An exposed phenylalanine marks this site on the Fe2OG dioxygenase domain of human prolyl 4-hydroxylase subunit alpha-2, offering a binder both a backbone to pair with and a ring to cover.

Target sequence: TAELLQVANYGVGGQYEPHFDFSRNDERDTFKHLGTGNRVATFLNYMSDVEAGGATVFPDLGAAIWPKKGTAVFWYNLLRSGEGDYRTRHAACPVLVGCKWVSNKWFHE

Starting minibinder, 92 residues: LFLLILRLNERSVMAVMDRLERLFGSGLSSDERRRRLSEFLASVYRRQADESGSAADRRRAAADRRLAAAIERGEVADPIVDADGNVRRTPP

The two are predicted to dock like this:
């Protein structure tokens, strides 16, 4: 299943600290029990160009994806075992010039 | 790890999102969803390659065709693909 599309707008200085899209708090394995399942995958789409800054970065992978309209990033948040994949940690770098429109779609197992 | 960078026009973004919703809403096993997603993404890159018409678009079309073929052969099981279509390996 999928959550409703989230649309976000970042102005100059807009940023988002490093995080995971899957749930890992409470140290319980969320796949074992509770029905709705974890966020197995994410689809991120840039809806605008950004003149400077605003990259989505995956620091553990060494990847940066810069905002150009139509660029999308799709990734699985979970390993095949169902455990969260820590390598999917990501952040939104500050927008330096322009404004950033981005959408996220989260899919549950 | 499967992380893929897609270079899509607006119509393709909507088509990809719609297909993803259907795949994750279909009750398929995880392995079957991955296989069907790979088939679909290969078709997207082939279509984009076929629609290209400029010299700059020809380089993109060639990269898109290479990526589509790699996806179809299963050679890109855990790909990281940059915005120019280059395949990268997951860091150690």
């Amino acid at each position: 299943t999928a959550e409703l599309l989230q649309v976000a707008n970042y102005g100059v200085g807009g940023q988002y600290e490093p995080h995971f899209d899957f749930s890992r708090n409470d140290e319980r394995d969320t796949f074992k029990h509770l029905g709705t399942g974890n966020r197995v995958a994410t689809f991120l789409n840039y809806m605008s160009d950004v003149e400077a800054g605003g990259a989505t970065v995956f620091p553990d992978l060494g990847a940066a994806i810069w905002p150009k309209k139509g660029t999308a990033v799709f990734w699985y948040n979970l390993l095949r075992s169902g455990e969260g994949d820590y390598r999917t940690r990501h952040a939104a770098c500050p927008v330096l010039v322009g404004c950033k429109w981005v959408s996220n779609k989260w899919f549950h197992e | 790890l499967f992380l893929l960078i897609l270079r899509l026009n607006e119509r393709s973004v909507m088509a990809v999102m719609d297909r993803l919703e259907r795949l994750f809403g279909s009750g398929l096993s995880s392995d079957e969803r991955r296989r069907r997603l790979s088939e679909f993404l290969a078709s997207v890159y082939r279509r984009q390659a076929d629609e290209s018409g400029s010299a700059a678009d020809r380089r993109r079309a060639a990269a898109d065709r290479r990526l589509a073929a790699a996806i179809e052969r299963g050679e890109v099981a855990d790909p990281i693909v940059d915005a120019d279509g280059n395949v990268r390996r997951t860091p150690p």

All structures and binding effects described here were predicted by computation, not measured in a laboratory.

That phenylalanine was the target's F74. The binder's first strand formed backbone hydrogen bonds with target G70, A72, F74 and Y76, while its first helix covered target F43, F74 and F107. Each mutant was made from the working design, the best so far, and compared with it.

## Mutant 1: A77→G

A77, in the binder's second strand, had no lasting contact with the target. With glycine there, the mutant ranked slightly higher and became the working design. G77 made no steady contact either, so the interface did not explain the gain.

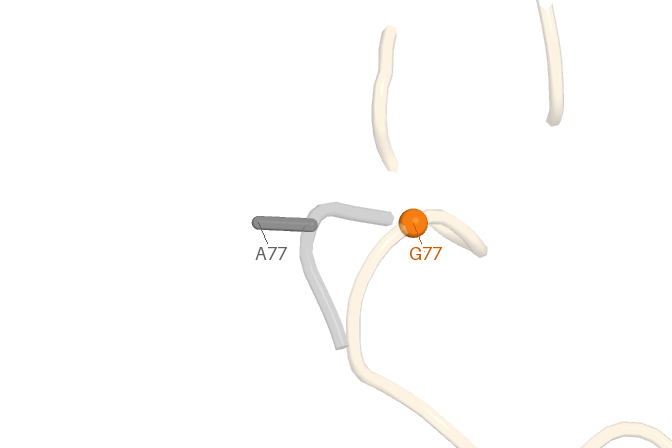
A77→G, with no target residue near enough to draw; close-ups show old side chains in gray, new ones in orange and target residues in blue. The close-ups each come from a single predicted structure, whose polar contacts are dashed; a bond that most other predictions lack is treated as absent in the text.

## Mutant 2: R46→K

R46 sat in the binder's second helix without engaging the target. Lysine left the ranking essentially unchanged and was not kept. It preserved the positive charge and also stayed off the interface, which probably made the swap harmless.

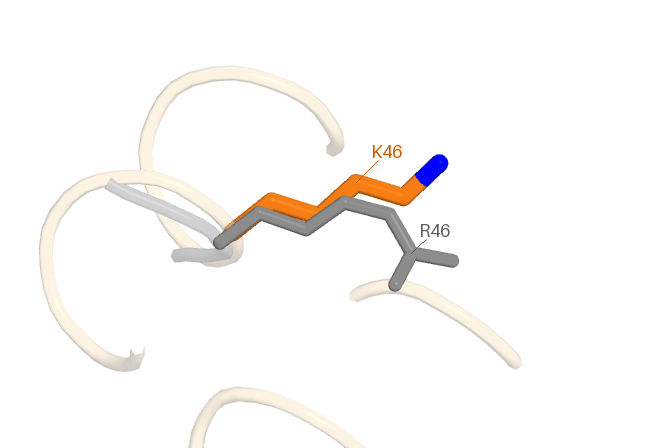
R46→K, with no target residue nearby.

## Mutant 3: L1→H/L8→H/M17→I/D31→Q

Binder L1 had rested on target L61 and R87, L8 had paired with target G70, M17 had covered target F43, and D31 had formed a salt bridge with target R80. The mutant ranked far lower and was dropped. It could not be placed reliably on the target; disturbing strand and helix contacts together may have been too much.

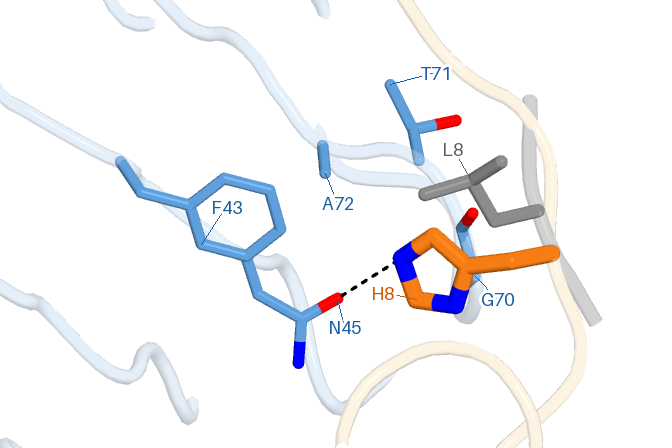
L8→H beside target F43, N45, G70, T71 and A72.

## Mutant 4: L4→E/L6→W/M17→W/F24→M

Binder L4 and L6 had paired with target F74 and A72. On the helix, M17 had touched target F43, and F24 had nestled among target V40, A41, F74, Y76 and F107. These mutations were predicted to impair binding severely and were discarded.

Both backbone pairings survived, but M24 retained only target F107, and W17 lay against target L5 and K105 instead of F43. Although W6 reached target F43 and F74, poorer helix packing may have contributed to the loss.

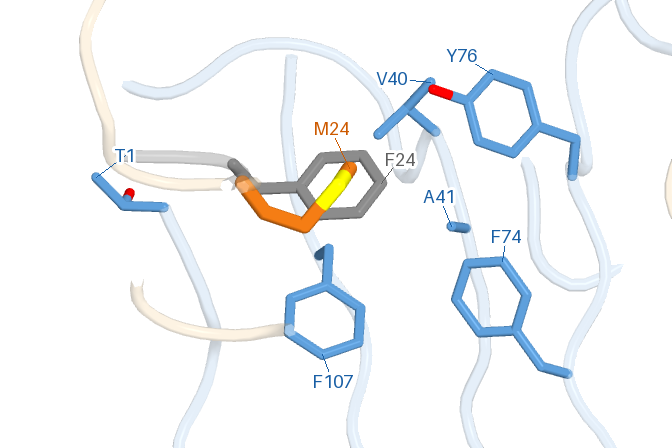
F24→M among target V40, A41, F74, Y76 and F107.

## Mutant 5: P79→A

P79, in the binder's second strand, made no stable target contact. Alanine performed about equally in silico and was not adopted. It too stayed clear of the target, and changes elsewhere, including a salt bridge from binder E10 to target K69, brought no net benefit.

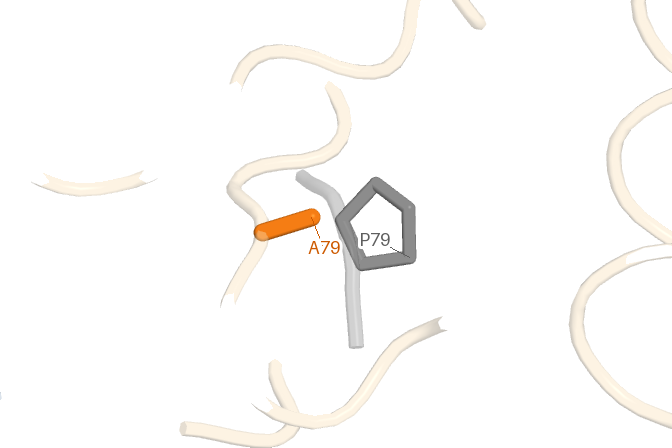
P79→A, with no target residue within drawing range.

## Mutant 6: L6→P/E21→S/D31→E/I80→V

Binder L6 had paired with target A72, E21 and D31 had formed salt bridges with target K105 and R80, and I80 had grazed target L61. The mutant underperformed in silico and was set aside.

The binder shifted, and although E31 kept its salt bridge, S21 had none and P6 lost the pairing. Proline lacks the backbone NH that a paired strand donates, making it a plausible, though unisolated, cause.

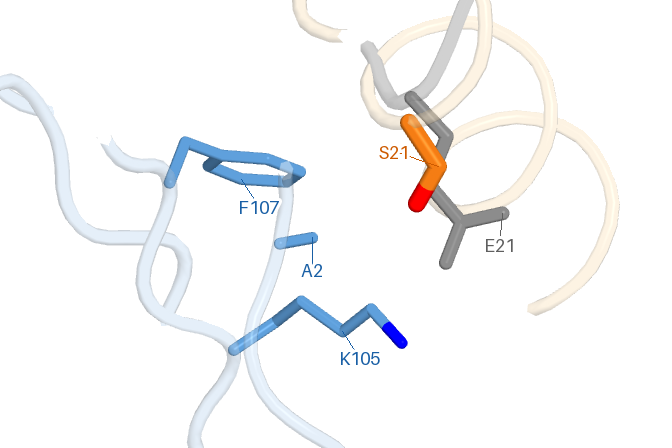
E21→S near target A2, K105 and F107.

## Mutant 7: L4→W/R7→Q/F24→V/T90→V

In the binder, L4 had paired with target F74, R7 had lain near the like-charged target K68, F24 had filled its aromatic pocket, and T90 had no steady partner. The combination was predicted to diminish binding and was rejected.

W4 kept the pairing and Q7 hydrogen-bonded to target T71, but V24 reached only target F107, and binder D31 lost its salt bridge. Either loss could have contributed.

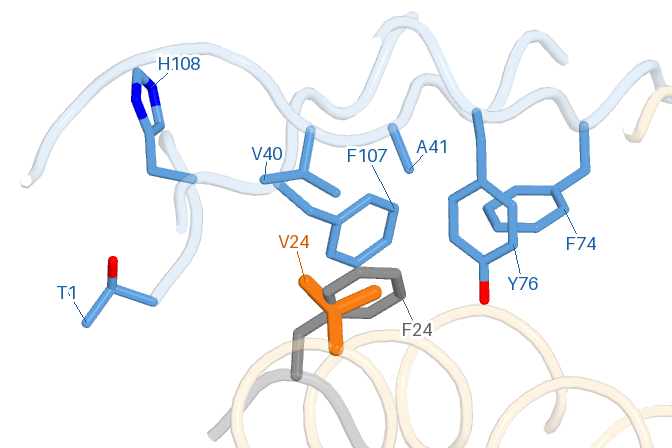
F24→V among target V40, A41, F74, Y76 and F107.

## Mutant 8: L8→N/V13→L/L37→S

Binder L8 had paired with target G70, V13 in the first helix had touched target F43 and N45, and L37 in the second had leaned on target F74. This mutant slightly outperformed the working design in silico and replaced it.

N8 kept the backbone bond, L13 reached target G70, T71 and A72, and the S37 hydroxyl hydrogen-bonded to target Y76. Leucine's longer reach or the new polar bond may have helped, but neither was tested alone.

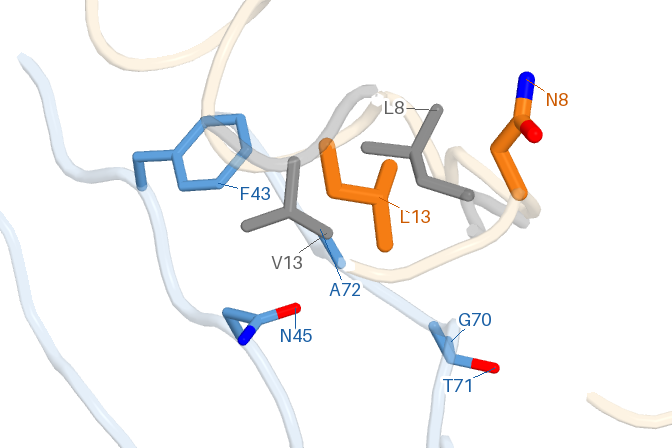
V13→L/L8→N beside target F43, N45, G70, T71 and A72.

## Mutant 9: L3→I

L3, on the binder's first strand, had packed against target F58, V73 and W75. Its isomer ranked about the same, so leucine stayed. I3 held target F58 and W75 but lost V73, suggesting that this hydrophobic patch tolerated a small change of shape.

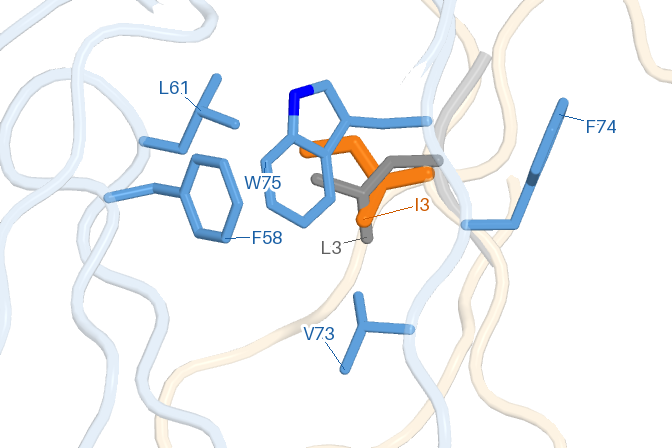
L3→I against target F58, L61, V73, F74 and W75.

## Mutant 10: N8→L/L13→V/S37→L/D50→E

Binder N8 had paired with target G70, L13 had covered target G70 through A72, S37 had bonded to target Y76, and D50 had no steady contact. The mutant probably ranked lower and was not kept.

L8 kept its pairing and added target F43, V13 touched only target N45, L37 returned to target F74, and E50 stayed free. A decline would fit the reversal of all three mutations from mutant 8.

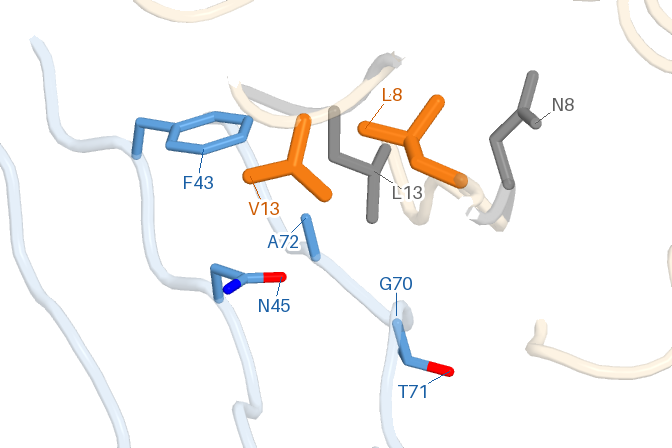
L13→V/N8→L beside target F43, N45, G70, T71 and A72.

## Mutant 11: L13→V/S37→L/R89→M

Binder L13 and S37 again started from target G70 through A72 and Y76, respectively, while R89 in the third strand had no regular partner. The mutant underperformed badly in silico and was dropped.

V13 met target F43, N45 and G70, L37 met target F74 and Y76, and M89 remained unengaged. Binder L1, F2 and L3 each lost some packing, perhaps reflecting a loosened strand, though the contacts did not explain so large a fall.

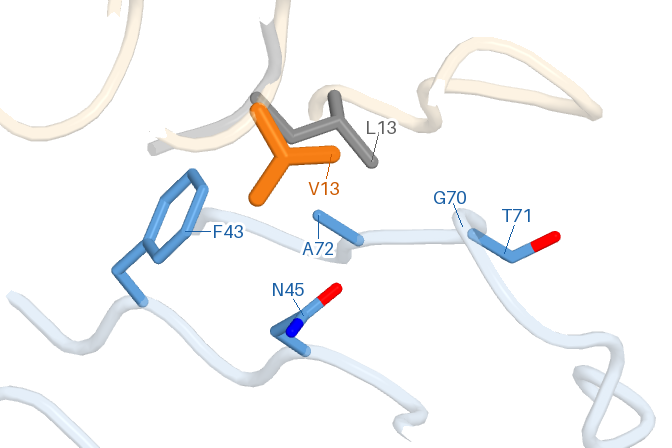
L13→V near target F43, N45, G70, T71 and A72.

## Mutant 12: L1→S/L4→F/F24→V

Binder L1 had touched target L61 and R87, L4 had paired with target F74, and F24 had occupied its pocket. Predicted binding hardly changed, and the working design stood.

V24 again reached only target F107, and binder F2 lost its hold on target F74 and Y76. However, F4 packed against target F74, and S1 hydrogen-bonded to target Y76 and D85. These gains may have compensated; shrinking F24 did not always lower the ranking.

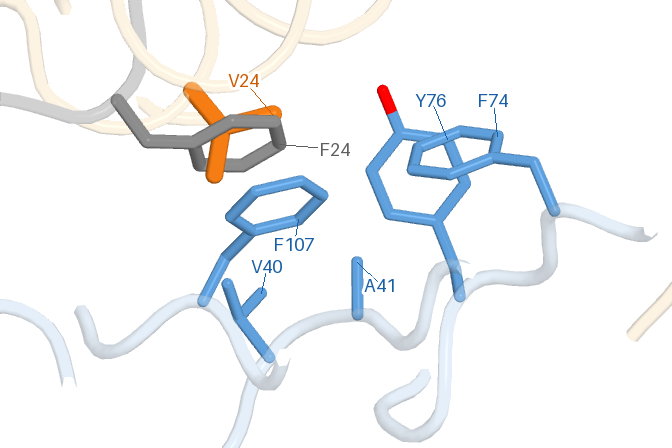
F24→V facing target V40, A41, F74, Y76 and F107.

## Mutant 13: L1→D

The binder's terminal L1 had lain against target L61 and R87. Aspartate ranked roughly level and was not retained. D1 formed a salt bridge with target R80, while binder F2 moved from target F74 and Y76 to the leucine's former partners, apparently an even trade.

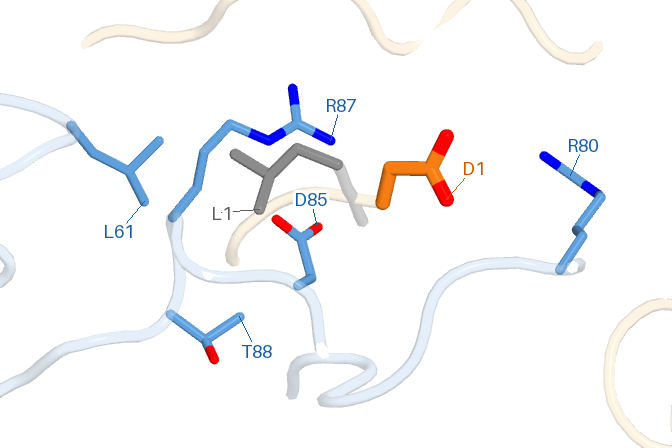
L1→D near target L61, R80, D85, R87 and T88.

## Mutant 14: M17→E

M17, on the binder's first helix, had packed against target L5, F43 and K105. This single mutation was predicted to diminish binding sharply, so methionine stayed. No dependable bound arrangement emerged. Burying a carboxylate against a largely nonpolar surface probably cost more than the nearby lysine could repay.

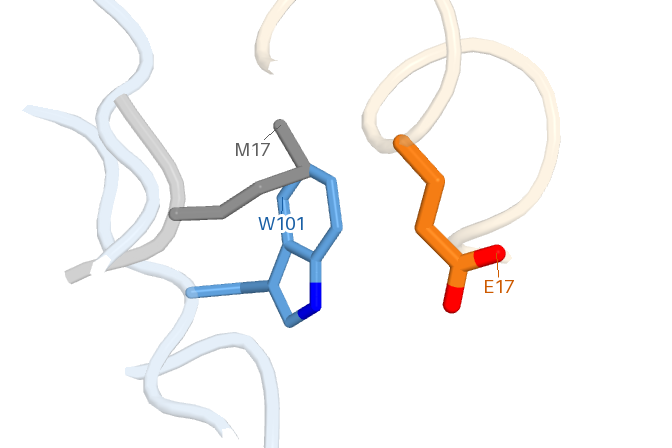
M17→E, with the old binder laid onto the new pose and target W101 drawn.

## Mutant 15: E21→D

Binder E21 had both packed against target K105 and formed a salt bridge with it. The shorter acid made no appreciable difference to the ranking and was not adopted. D21 preserved both interactions, suggesting that the flexible lysine could accommodate either length.

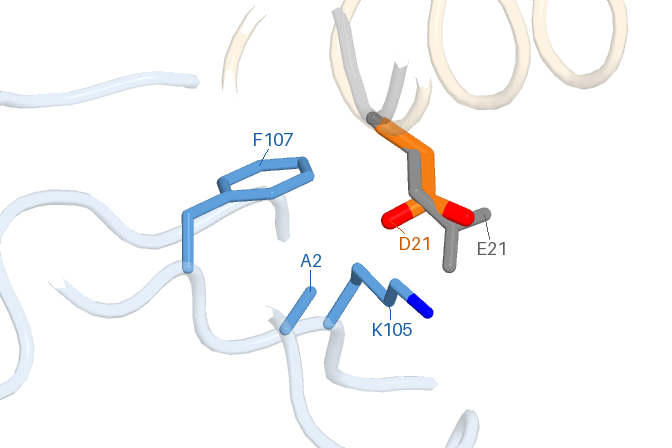
E21→D beside target A2, K105 and F107.

## Mutant 16: L1→D/F2→I/E21→P/R33→V

Binder L1 had touched target L61 and R87, and F2 had packed against target F74 and Y76, pairing with the latter. E21 had bridged to target K105, while R33 had only brushed the target. The mutant ranked far lower and was discarded.

No trustworthy complex was predicted. Since L1→D alone had been neutral, suspicion fell on the others, especially a proline liable to break the first helix and the loss of the F2 ring.

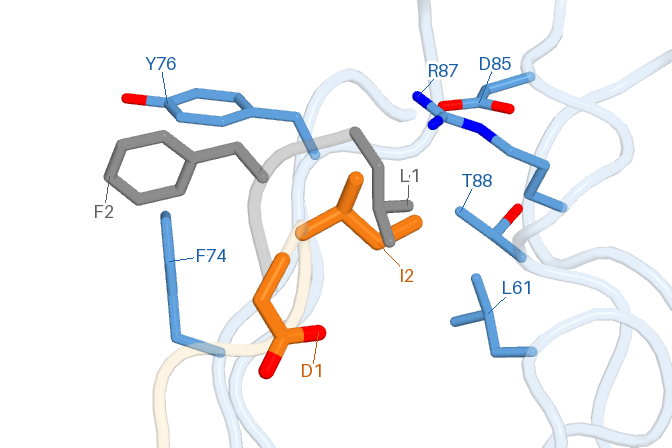
F2→I/L1→D near target L61, F74, Y76, D85 and R87.

## Mutant 17: N8→L/R19→E/D64→Y/P79→A

Binder N8 had paired with target G70, whereas R19, D64 and P79 had no persistent target contacts. Together, the mutations were predicted to boost binding greatly, and this became the working design.

L8 kept the same backbone bond, and the other three stayed off the interface. Elsewhere, binder L4, L6 and R7 gained packing against target F74, A72 and K68, respectively, while some other contacts lapsed. These shifts did not clearly explain the gain. An effect on the binder's own fold was possible, but no single mutation could be credited, and P79→A alone had earlier been neutral.

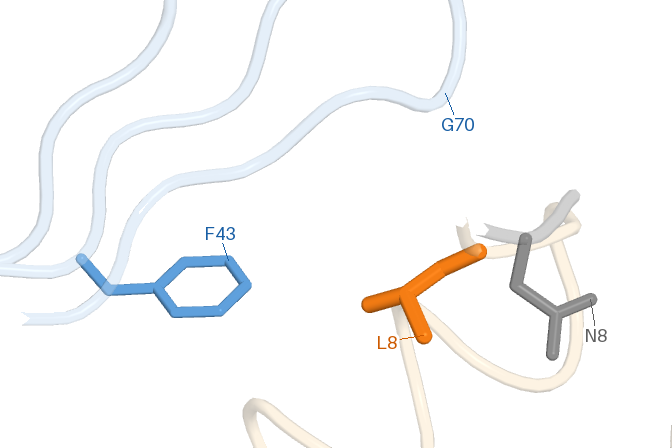
N8→L beside target F43 and G70.

## Mutant 18: L8→T/R34→G/I80→L

Binder L8 had paired with target G70, R34 had lain against target Y76 and R80 despite the latter's like charge, and I80 had skimmed target L61. The set was predicted to impair binding and was not kept.

T8 preserved the pairing and L80 packed against target L61, but G34 scarcely reached target Y76. Glycine may have destabilized the binder's second helix.

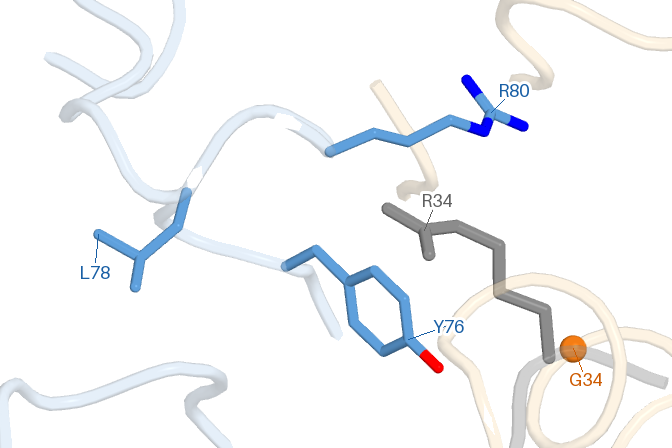
R34→G near target Y76, L78 and R80.

## Mutant 19: L20→V/E21→Q/R34→F/S37→L

Binder L20 had covered target F43, F74 and F107, E21 had bridged to target K105, R34 had rested on target Y76 and R80, and S37 had grazed target F74. The mutant ranked on a par with the working design, which stayed.

V20 lost target F43, Q21 hydrogen-bonded to target K105, F34 made only glancing contact, and L37 packed against target F74. The R34 contacts thus seemed dispensable here, consistent with a backbone cost for glycine in mutant 18.

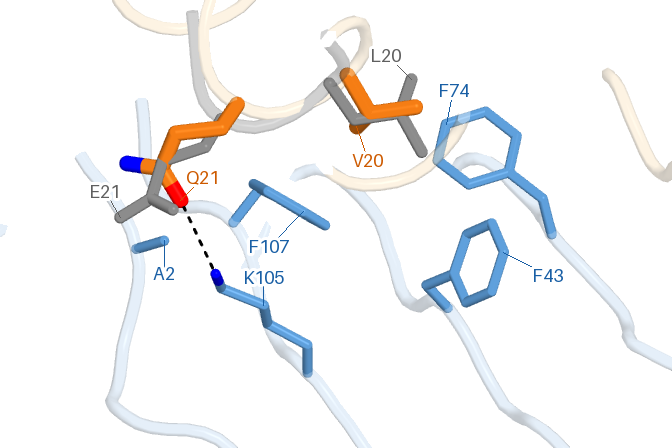
L20→V/E21→Q facing target A2, F43, F74, K105 and F107.

## The final design

Mutant 17 was the best overall and ranked far higher than the start. It carried V13→L/R19→E/L37→S/D64→Y/A77→G/P79→A, with position 8 restored to leucine.

Final sequence: LFLLILRLNERSLMAVMDELERLFGSGLSSDERRRRSSEFLASVYRRQADESGSAADRRRAAAYRRLAAAIERGEVGDAIVDADGNVRRTPP

Its confidently predicted interface retained the original strand pairing and helix packing. In addition, the binder's V76 and G77 backbones hydrogen-bonded to target R80, and D78 formed a salt bridge with target R87.

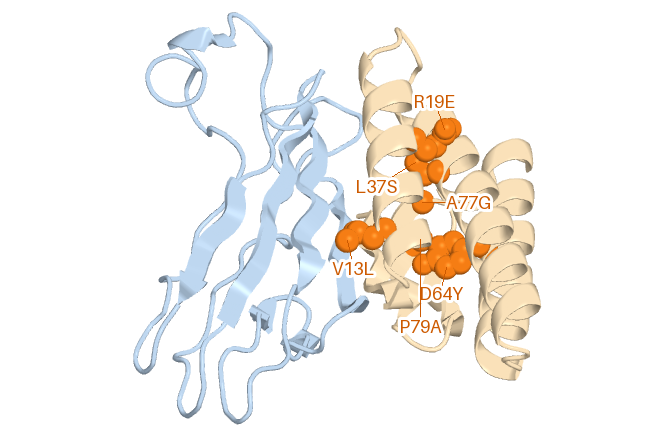
The final complex, with the target pale blue, the binder pale orange and side chains that differ from the start as orange spheres.

## What this target wants

The predictions favored a binder strand whose positions 2, 4, 6 and 8 paired with target Y76, F74, A72 and G70, with hydrophobic side chains at 3 and 5. Beside it, they favored a nonpolar helix face, L13, V16, M17, L20 and F24, over target F43, F74 and F107. Shrinking L13 or F24 generally accompanied lower rankings, though V24 was tolerated alongside S1 and F4.

The rim was more permissive: binder position 21 met target K105 with either acid or, in one combination, glutamine, and position 1 accepted polar residues. The clearest thing to avoid was a negative charge at binder position 17. Combined mutations also argued, less directly, against proline in the paired strand or first helix, and against glycine at position 34.